# Reading a nanobody interface, two substitutions at a time

The target is a DUF5988 family protein from unclassified *Streptomyces*, and the binder is a nanobody, a single antibody domain that grips with three loops called CDRs. Every structure and every binding effect described here is computed; the effects are plausible, but none has been measured.

Target sequence: MKPANVNTILRGGSMGSKPVDERLFHVKDPAEDVLKIFLGNRYEHYYPTVDVEELDGRALHIFDWSHNTYVAE
Starting nanobody: QVQLVESGGGVVQTGDSLMLSCTVSGHTFSDYTVGWFRQTPRKQREFVAAIEWLDGSTIYGNSVKGRFTVSRDNAKNMVYLRMNSLKPEDTAVYFCAVLFAMGQDLRDEDGYNYWGQGTQVTVSS

Predicted complex (target, then binder):
Amino acid sequence: MKPANVNTILRGGSMGSKPVDERLFHVKDPAEDVLKIFLGNRYEHYYPTVDVEELDGRALHIFDWSHNTYVAE
Amino acid sequence: QVQLVESGGGVVQTGDSLMLSCTVSGHTFSDYTVGWFRQTPRKQREFVAAIEWLDGSTIYGNSVKGRFTVSRDNAKNMVYLRMNSLKPEDTAVYFCAVLFAMGQDLRDEDGYNYWGQGTQVTVSS
């Protein structure tokens, strides 16, 4: 069951090709926070944009993929 | 679809032990956090414990530290909450939840992406 307070959606990177239910997140400050996702051997970094997307009548802040950092193992 | 299922709740006496289980399925993330929260009718939802899936690191809420242990079994895709020295104040509905973003405040319920339906724990005097 999804939390009622979802306010962001990820675009681009590996997350952009995932089902929408894996791209919905909550951040405390959509203007300042960043999201970091660990996938395989890397962190994917998603940064806020001024864009919004409507989903189920809700305006979600779009966070765009910016870059990856890789685990040195 | 991401799904979480808790089990193991029940009615016990003060001083008893009980173990809750949680399974998380239906996702493609490589690392994530599983957290346990509890809710009583009169209070806000309270953070209990959390464990990071890959490295096994744990944190505990102040009211349960030293009495509760969170652990995971990678092979069985299970997370456990062992509750020792139970008190009437531990009576609550216990929820497991999953947090997919890294570096988040694990005590903040708002960041958790999906929640189970909860399992009741009742501790009698």
């Amino acid at each position: 069951m999804k939390p009622a307070n979802v306010n962001t959606i990820l675009r681009g990177g590996s997350m952009g090709s995932k089902p929408v239910d894996e791209r919905l997140f909550h951040v405390k400050d959509p203007a300042e926070d960043v999201l970091k996702i660990f996938l395989g051997n890397r962190y994917e970094h998603y940064y806020p944009t001024v864009d919004v997307e409507e989903l189920d009548g809700r305006a979600l802040h779009i966070f765009d993929w910016s870059h990856n950092t890789y685990v040195a193992e | 679809q991401v799904q979480l299922v808790e089990s193991g709740g029940g009615v016990v006496q003060t001083g008893d032990s009980l173990m809750l289980s949680c399974t998380v399925s239906g996702h493609t993330f490589s690392d994530y956090t599983v957290g346990w929260f509890r809710q009583t009718p009169r209070k806000q939802r309270e953070f209990v414990a959390a464990i990071e899936w890959l490295d096994g690191s744990t944190i505990y809420g102040n009211s349960v530290k030293g009495r509760f242990t969170v652990s995971r079994d990678n092979a069985k895709n299970m997370v456990y909450l062992r509750m020792n020295s139970l008190k009437p104040e531990d009576t609550a509905v216990y929820f497991c939840a999953v947090l997919f973003a890294m570096g988040q405040d694990l005590r903040d319920e708002d960041g958790y992406n999906y929640w189970g339906q909860g399992t009741q724990v009742t501790v009698s005097s």

Residues are numbered sequentially along each chain. The starting design leans mostly on CDR1 and CDR3. In CDR1, F29 packs among the target's M15, E22, F25 and I37, while T28 hydrogen-bonds K18 and E22. In CDR3, F100 and A101 rest on F25, M102 pairs backbone to backbone with strand residue K36, and D108 forms a salt bridge with K28. CDR2 adds L54, against F38.

Each mutant carries two substitutions on the best design so far, the baseline, and replaces it only if it ranks better.

1. What if two CDR3 aspartates lose their side chains, D108→G and D110→G? The mutant ranks far worse in the prediction. In the baseline, D108 pairs with the target's K28, and D110 hydrogen-bonds N5 while packing on N5 and H26. Glycine has no side chain to do either job, which probably explains why the model can no longer place the complex with confidence.

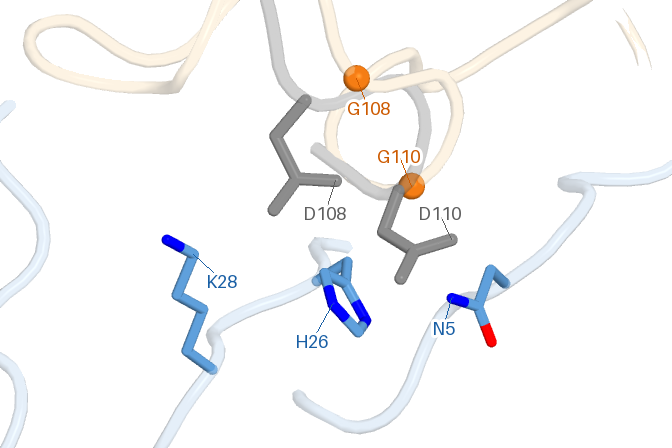
D108→G and D110→G near the target's N5, H26 and K28, with the old side chains in gray, the new residues in orange and the target in blue. These views use one predicted model apiece and draw its polar contacts as dashes; a bond that most other predictions lack is treated as absent in the text.

2. How does CDR3 take Q104→L together with N113→Y? This mutant comes out far behind in the prediction, without a reliable pose. Q104 only grazes the target's V34 and L35, but N113 packs on F25 and hydrogen-bonds the backbone of L24. Tyrosine is much larger than asparagine, so crowding at that spot is a reasonable suspicion.

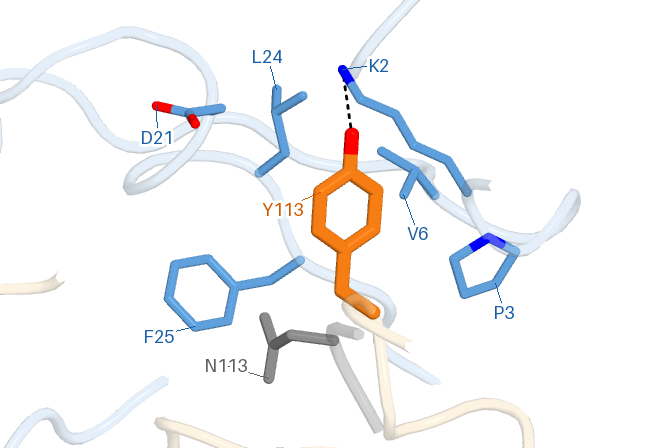
N113→Y beside the target's L24 and F25, with K2, P3, V6 and D21 nearby.

3. Can CDR1 accept D31→M while CDR3 takes A101→D? By the score, the pair is far inferior to the baseline, and the predicted complex loses its definition. D31 had packed on the target's F38, and A101 on F25. Aspartate brings both charge and extra size to a place where a small, nonpolar alanine met an aromatic ring, a likely source of trouble.

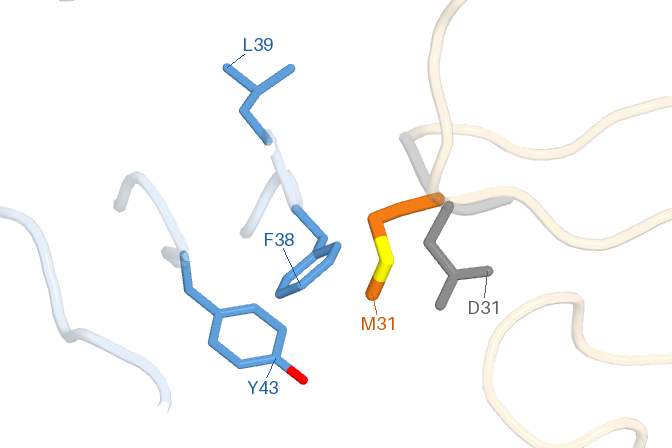
D31→M laid onto the earlier design's pose, near the target's F38, L39 and Y43.

4. What do F29→Y in CDR1 and Y112→M in CDR3 do together? The modelled interface deteriorates badly, with no dependable arrangement left. F29 sits among the target's M15, E22, F25 and I37, whereas Y112 merely brushes P3. Tyrosine keeps the aromatic ring of phenylalanine, and Y112 had little contact to lose, so the contacts don't explain the size of the drop.

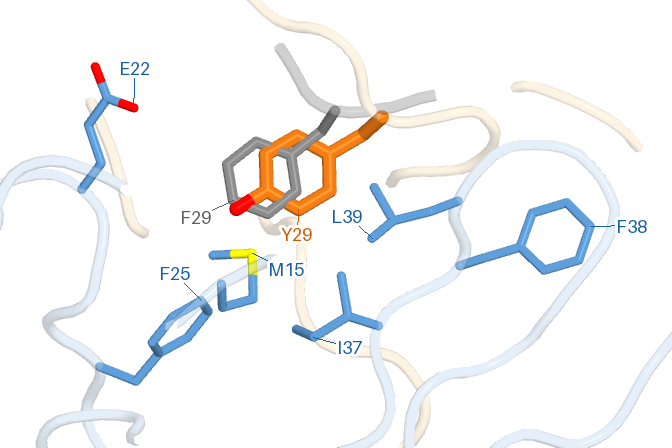
F29→Y near the target's M15, E22, F25, I37, F38 and L39.

5. Suppose CDR2 is trimmed by L54→V and CDR3 gains a ring through D110→Y: what follows? The mutant scores far below the baseline, and its predicted pose is not trustworthy. L54 had packed on the target's F38; D110 had hydrogen-bonded N5 and touched H26. Tyrosine is far bulkier than aspartate and may crowd this spot, though the smaller valine at 54 could share the blame.

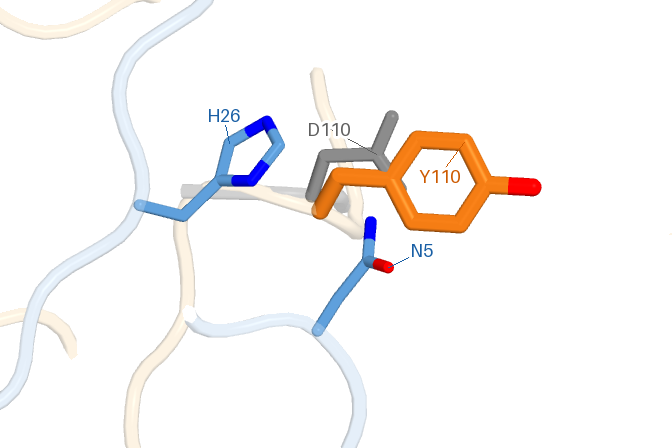
D110→Y beside the target's N5 and H26.

6. What becomes of the interface with G26→D in CDR1 and F100→K in CDR3? Its predicted rank is far worse, and again no firm pose emerges. G26 only skims the target's E22, but F100 packs on F25. Lysine's positive charge is probably a poor substitute for a nonpolar ring against that phenylalanine.

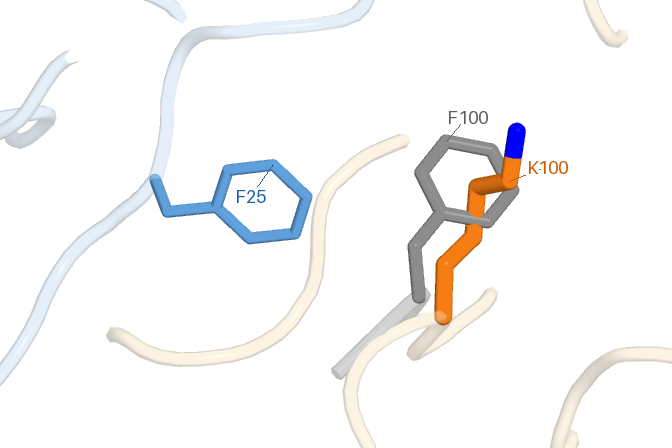
F100→K facing the target's F25.

7. How does F29→Y fare when its partner is F100→L in CDR3? This mutant ranks better in the prediction, so both substitutions carry forward. Y29 packs on the target's M15, I37 and L39, giving up E22 and F25, and L100 stays on F25, plausibly because leucine is still nonpolar. S30 gains a backbone pairing with F38 and packs on G40, while T28 loses its hydrogen bonds to K18 and E22. With gains and losses mixed, the contacts only partly account for the improvement.

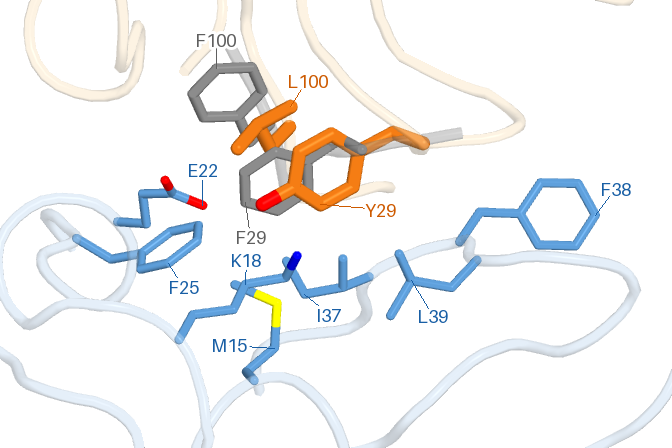
F29→Y and F100→L among the target's M15, K18, E22, F25, I37, F38 and L39.

8. Do D105→N and Y112→G matter, given how lightly both CDR3 residues touch the target? According to the prediction they do: the mutant comes out far behind, with its pose unresolved. D105 barely reaches the target's K28, and Y112 has no lasting contact at all. Asparagine does remove a negative charge near that lysine, but contacts this slight cannot explain so large a loss.

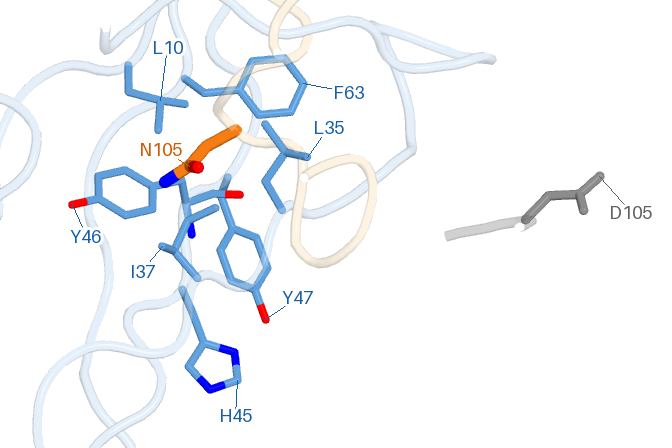
D105→N laid onto the earlier design's pose, with the target's L35, I37, H45, Y46 and Y47 among the residues drawn.

9. What happens when T28→S in CDR1 joins M102→F in CDR3? The modelled interface improves, and both substitutions enter the baseline. F102 keeps the backbone pairing with the target's K36 and still packs on K36, F38 and Y43; an aromatic ring may simply suit those two aromatic neighbors better than methionine does. Position 28 goes on grazing K18, and S30 loses its backbone pairing with F38.

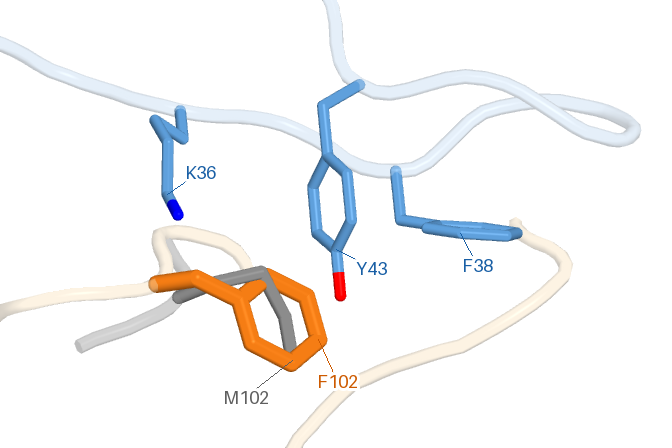
M102→F against the target's K36, F38 and Y43.

10. Could CDR1 use a plain nonpolar residue, Y29→L, while CDR3 takes the larger A101→Y? By the score this is far inferior, and the model offers no convincing pose. Y29 had packed on the target's M15, I37 and L39, while A101 lightly touched L35, K36 and I37. Tyrosine is much bigger than alanine, so lack of room at 101 may be the problem, though Y29→L could contribute.

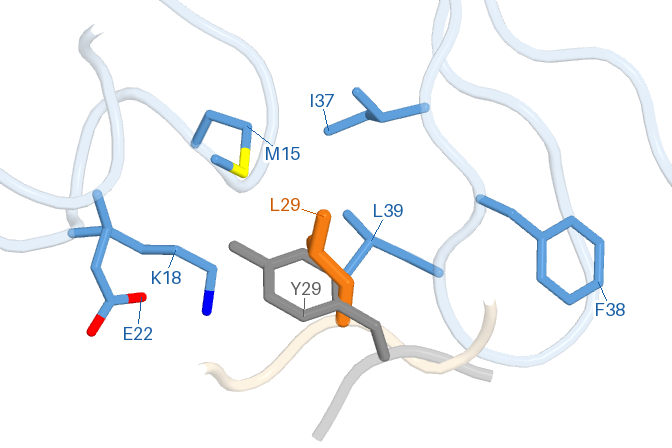
Y29→L near the target's M15, K18, E22, I37, F38 and L39.

11. Is CDR3 tolerant of D105→E and N113→D, two modest changes in size? The mutant scores far below the baseline, and the complex is not confidently placed. Glutamate preserves the negative charge that D105 holds near the target's K28. At 113, however, asparagine packs on F25, and aspartate puts a full charge there, which may be the costlier change.

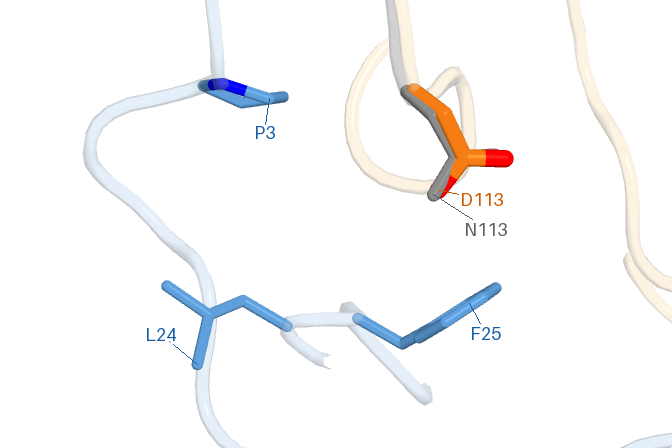
N113→D laid onto the earlier design's pose, near the target's P3, L24 and F25.

12. What is the effect of Y112→Q with Y114→L, both late in CDR3? The predicted interface deteriorates sharply and the pose dissolves. Beforehand, Y112 has no steady contact and Y114 only grazes the target's M1 and E22. Both substitutions remove an aromatic ring, but these sparse contacts give no clear reason for the result.

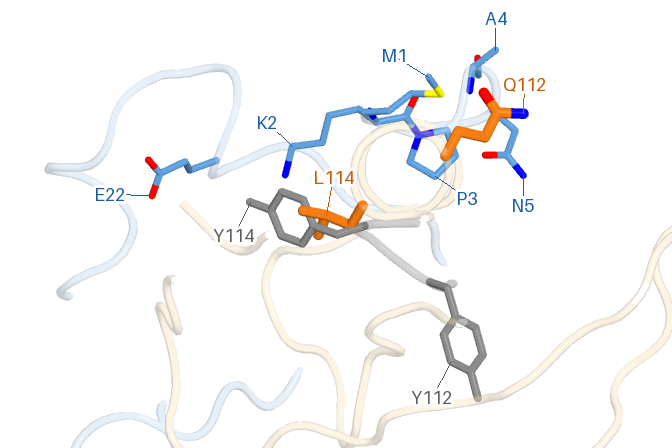
Y112→Q and Y114→L laid onto the earlier design's pose, near the target's M1, K2, P3, A4, N5 and E22.

13. And if CDR3 instead takes D110→L and Y114→F? This mutant is superior by the score, and both substitutions are kept. D110's hydrogen bond to the target's N5 disappears, but L110 packs on both N5 and H26, while F114 now packs on D21 and E22, where tyrosine only brushed by. Fuller packing is the likely benefit. Elsewhere, S28 hydrogen-bonds K18 and Y29 hydrogen-bonds E22, at the cost of Q1's bond to D21.

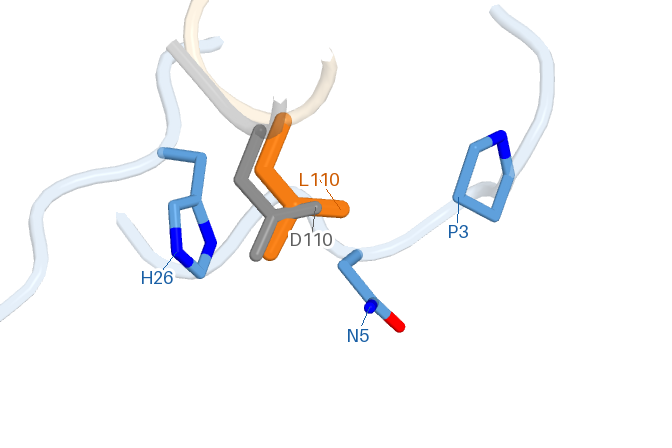
D110→L beside the target's P3, N5 and H26.

14. Does more bulk at A101→I balance less at L110→V? In the prediction, the mutant ranks far worse. The local packing looks healthy: I101 touches the target's F25 and L35, and V110 still meets N5 and H26. What vanishes is elsewhere, namely the salt bridges from D105 and D108 to K28 and Y29's packing on E22. Losing those opposite-charge pairs plausibly outweighs the added contact.

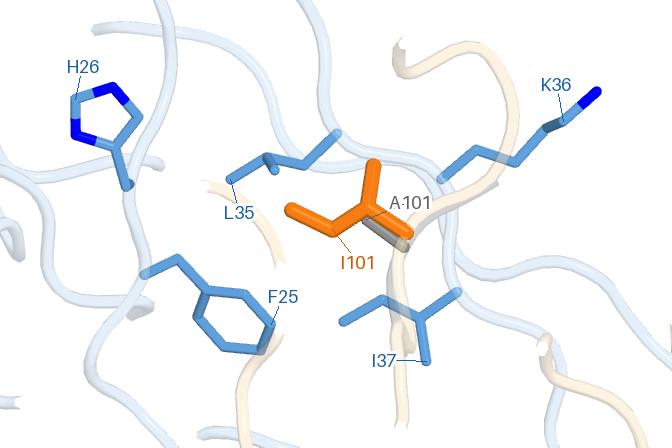
A101→I near the target's F25, H26, L35, K36 and I37.

15. What do two nonpolar replacements, S28→I in CDR1 and Q104→L in CDR3, bring? They leave the mutant far behind in the prediction. L104 does gain packing on the target's L35, yet I28 loses all steady contact, and F114 lets go of D21. Isoleucine's side chain cannot hydrogen-bond K18 as serine's did, a probable part of the cost.

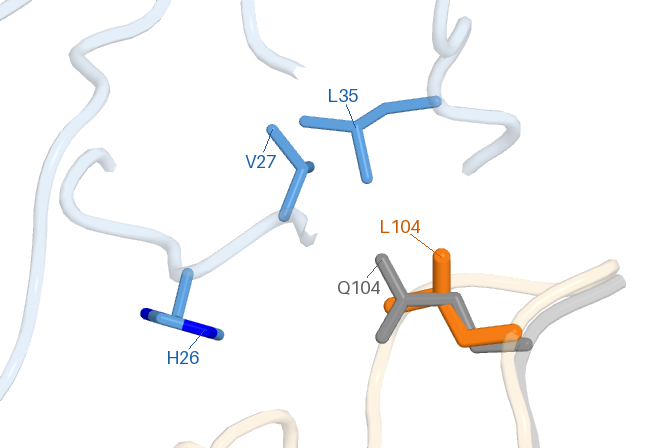
Q104→L beside the target's H26, V27 and L35.

16. What if two earlier changes are undone, F102→M and F114→Y? The modelled interface becomes far worse. M102 keeps its backbone pairing with the target's K36 but no longer packs on F38, and Y114 slips back to glancing contact with M1, D21 and E22. S28 and Y29 also lose their hydrogen bonds to K18 and E22. New contacts from Q1, S30 and L54 don't make up for this, perhaps because both reversals weaken packing.

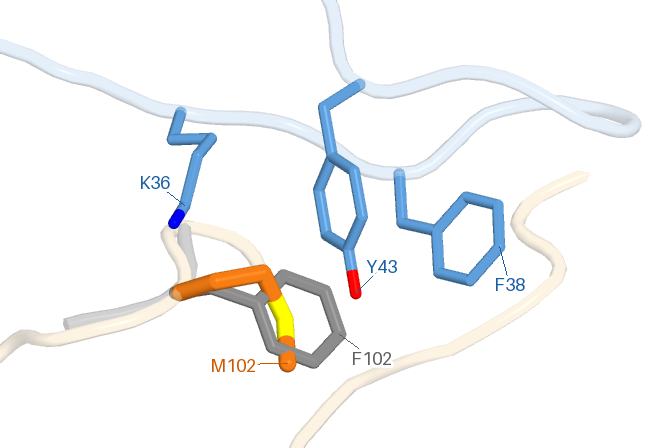
F102→M against the target's K36, F38 and Y43.

17. Can S28→Q and D108→F trade polar contacts for reach and packing? The mutant ranks worse in the prediction, though not drastically so. Q28 only grazes the target's K18 and L39, where serine had a hydrogen bond. F108 packs on H26 and K28 but has no charge to pair with that lysine, a likely penalty. A101 also loses its packing on F25.

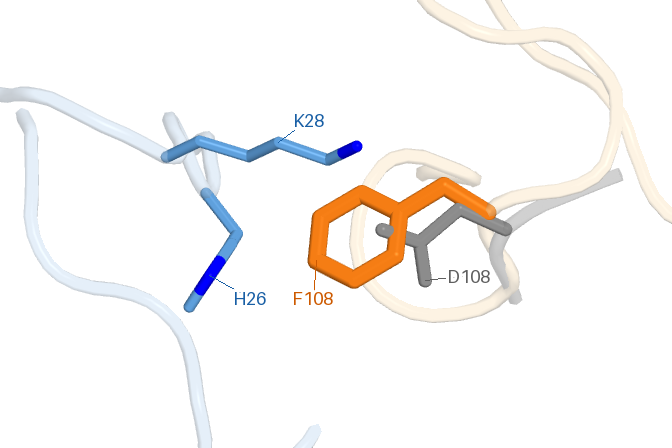
D108→F beside the target's H26 and K28.

18. How do Y29→M and L110→N compare with what they replace? Together they score below the baseline. M29 still packs on the target's M15, K18, I37 and L39, but loses E22 altogether; methionine has no hydroxyl to restore that hydrogen bond, which may be what counts. N110 adds a hydrogen bond to N5, and S28 and S30 pick up contacts too, yet the prediction does not reward them.

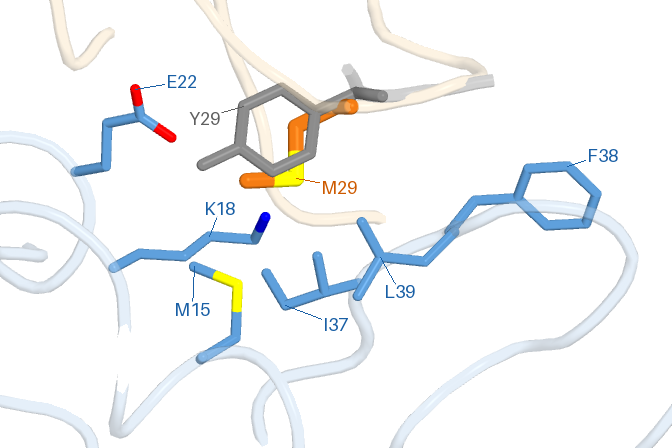
Y29→M near the target's M15, K18, E22, I37, F38 and L39.

The overall best is therefore the baseline set by D110→L and Y114→F, which also carries T28→S, F29→Y, F100→L and M102→F. It is predicted to be far better than the starting design, with a confidently modelled interface.

Final nanobody: QVQLVESGGGVVQTGDSLMLSCTVSGHSYSDYTVGWFRQTPRKQREFVAAIEWLDGSTIYGNSVKGRFTVSRDNAKNMVYLRMNSLKPEDTAVYFCAVLLAFGQDLRDELGYNFWGQGTQVTVSS

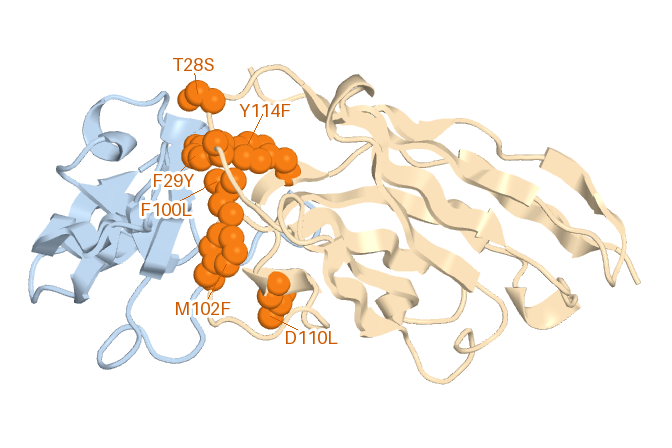
The whole final complex, with the target in pale blue, the binder in pale orange and the side chains that differ from the start as orange spheres.

What does this target want from a binder? The predictions favor an aromatic residue at 102, over K36, F38 and Y43, and phenylalanine at 114, beside D21 and E22. At 29, tyrosine combines packing on M15, I37 and L39 with a hydrogen bond to E22; leucine and methionine there both came in losing pairs. Position 100 wants a nonpolar side chain against F25, and 101 seems to want a small one, since aspartate, tyrosine and isoleucine all appeared in mutants that fell far behind.

Around the target's K28, the predictions favor keeping aspartate at 105 and 108. Leucine suits 110, while serine at 28 can hydrogen-bond K18. Asparagine at 113 is best left alone, as is Y112, although its contacts don't show why. Q104→L also trailed badly both times. One blemish remains: the binder's R45 lies near the target's K2, two like charges.

Because every mutant changed two residues at once, these are leanings, not isolated effects. The safest reading is to fill the nonpolar patches, preserve the charge pairs with K28, and avoid putting charge or bulk where a small residue meets F25.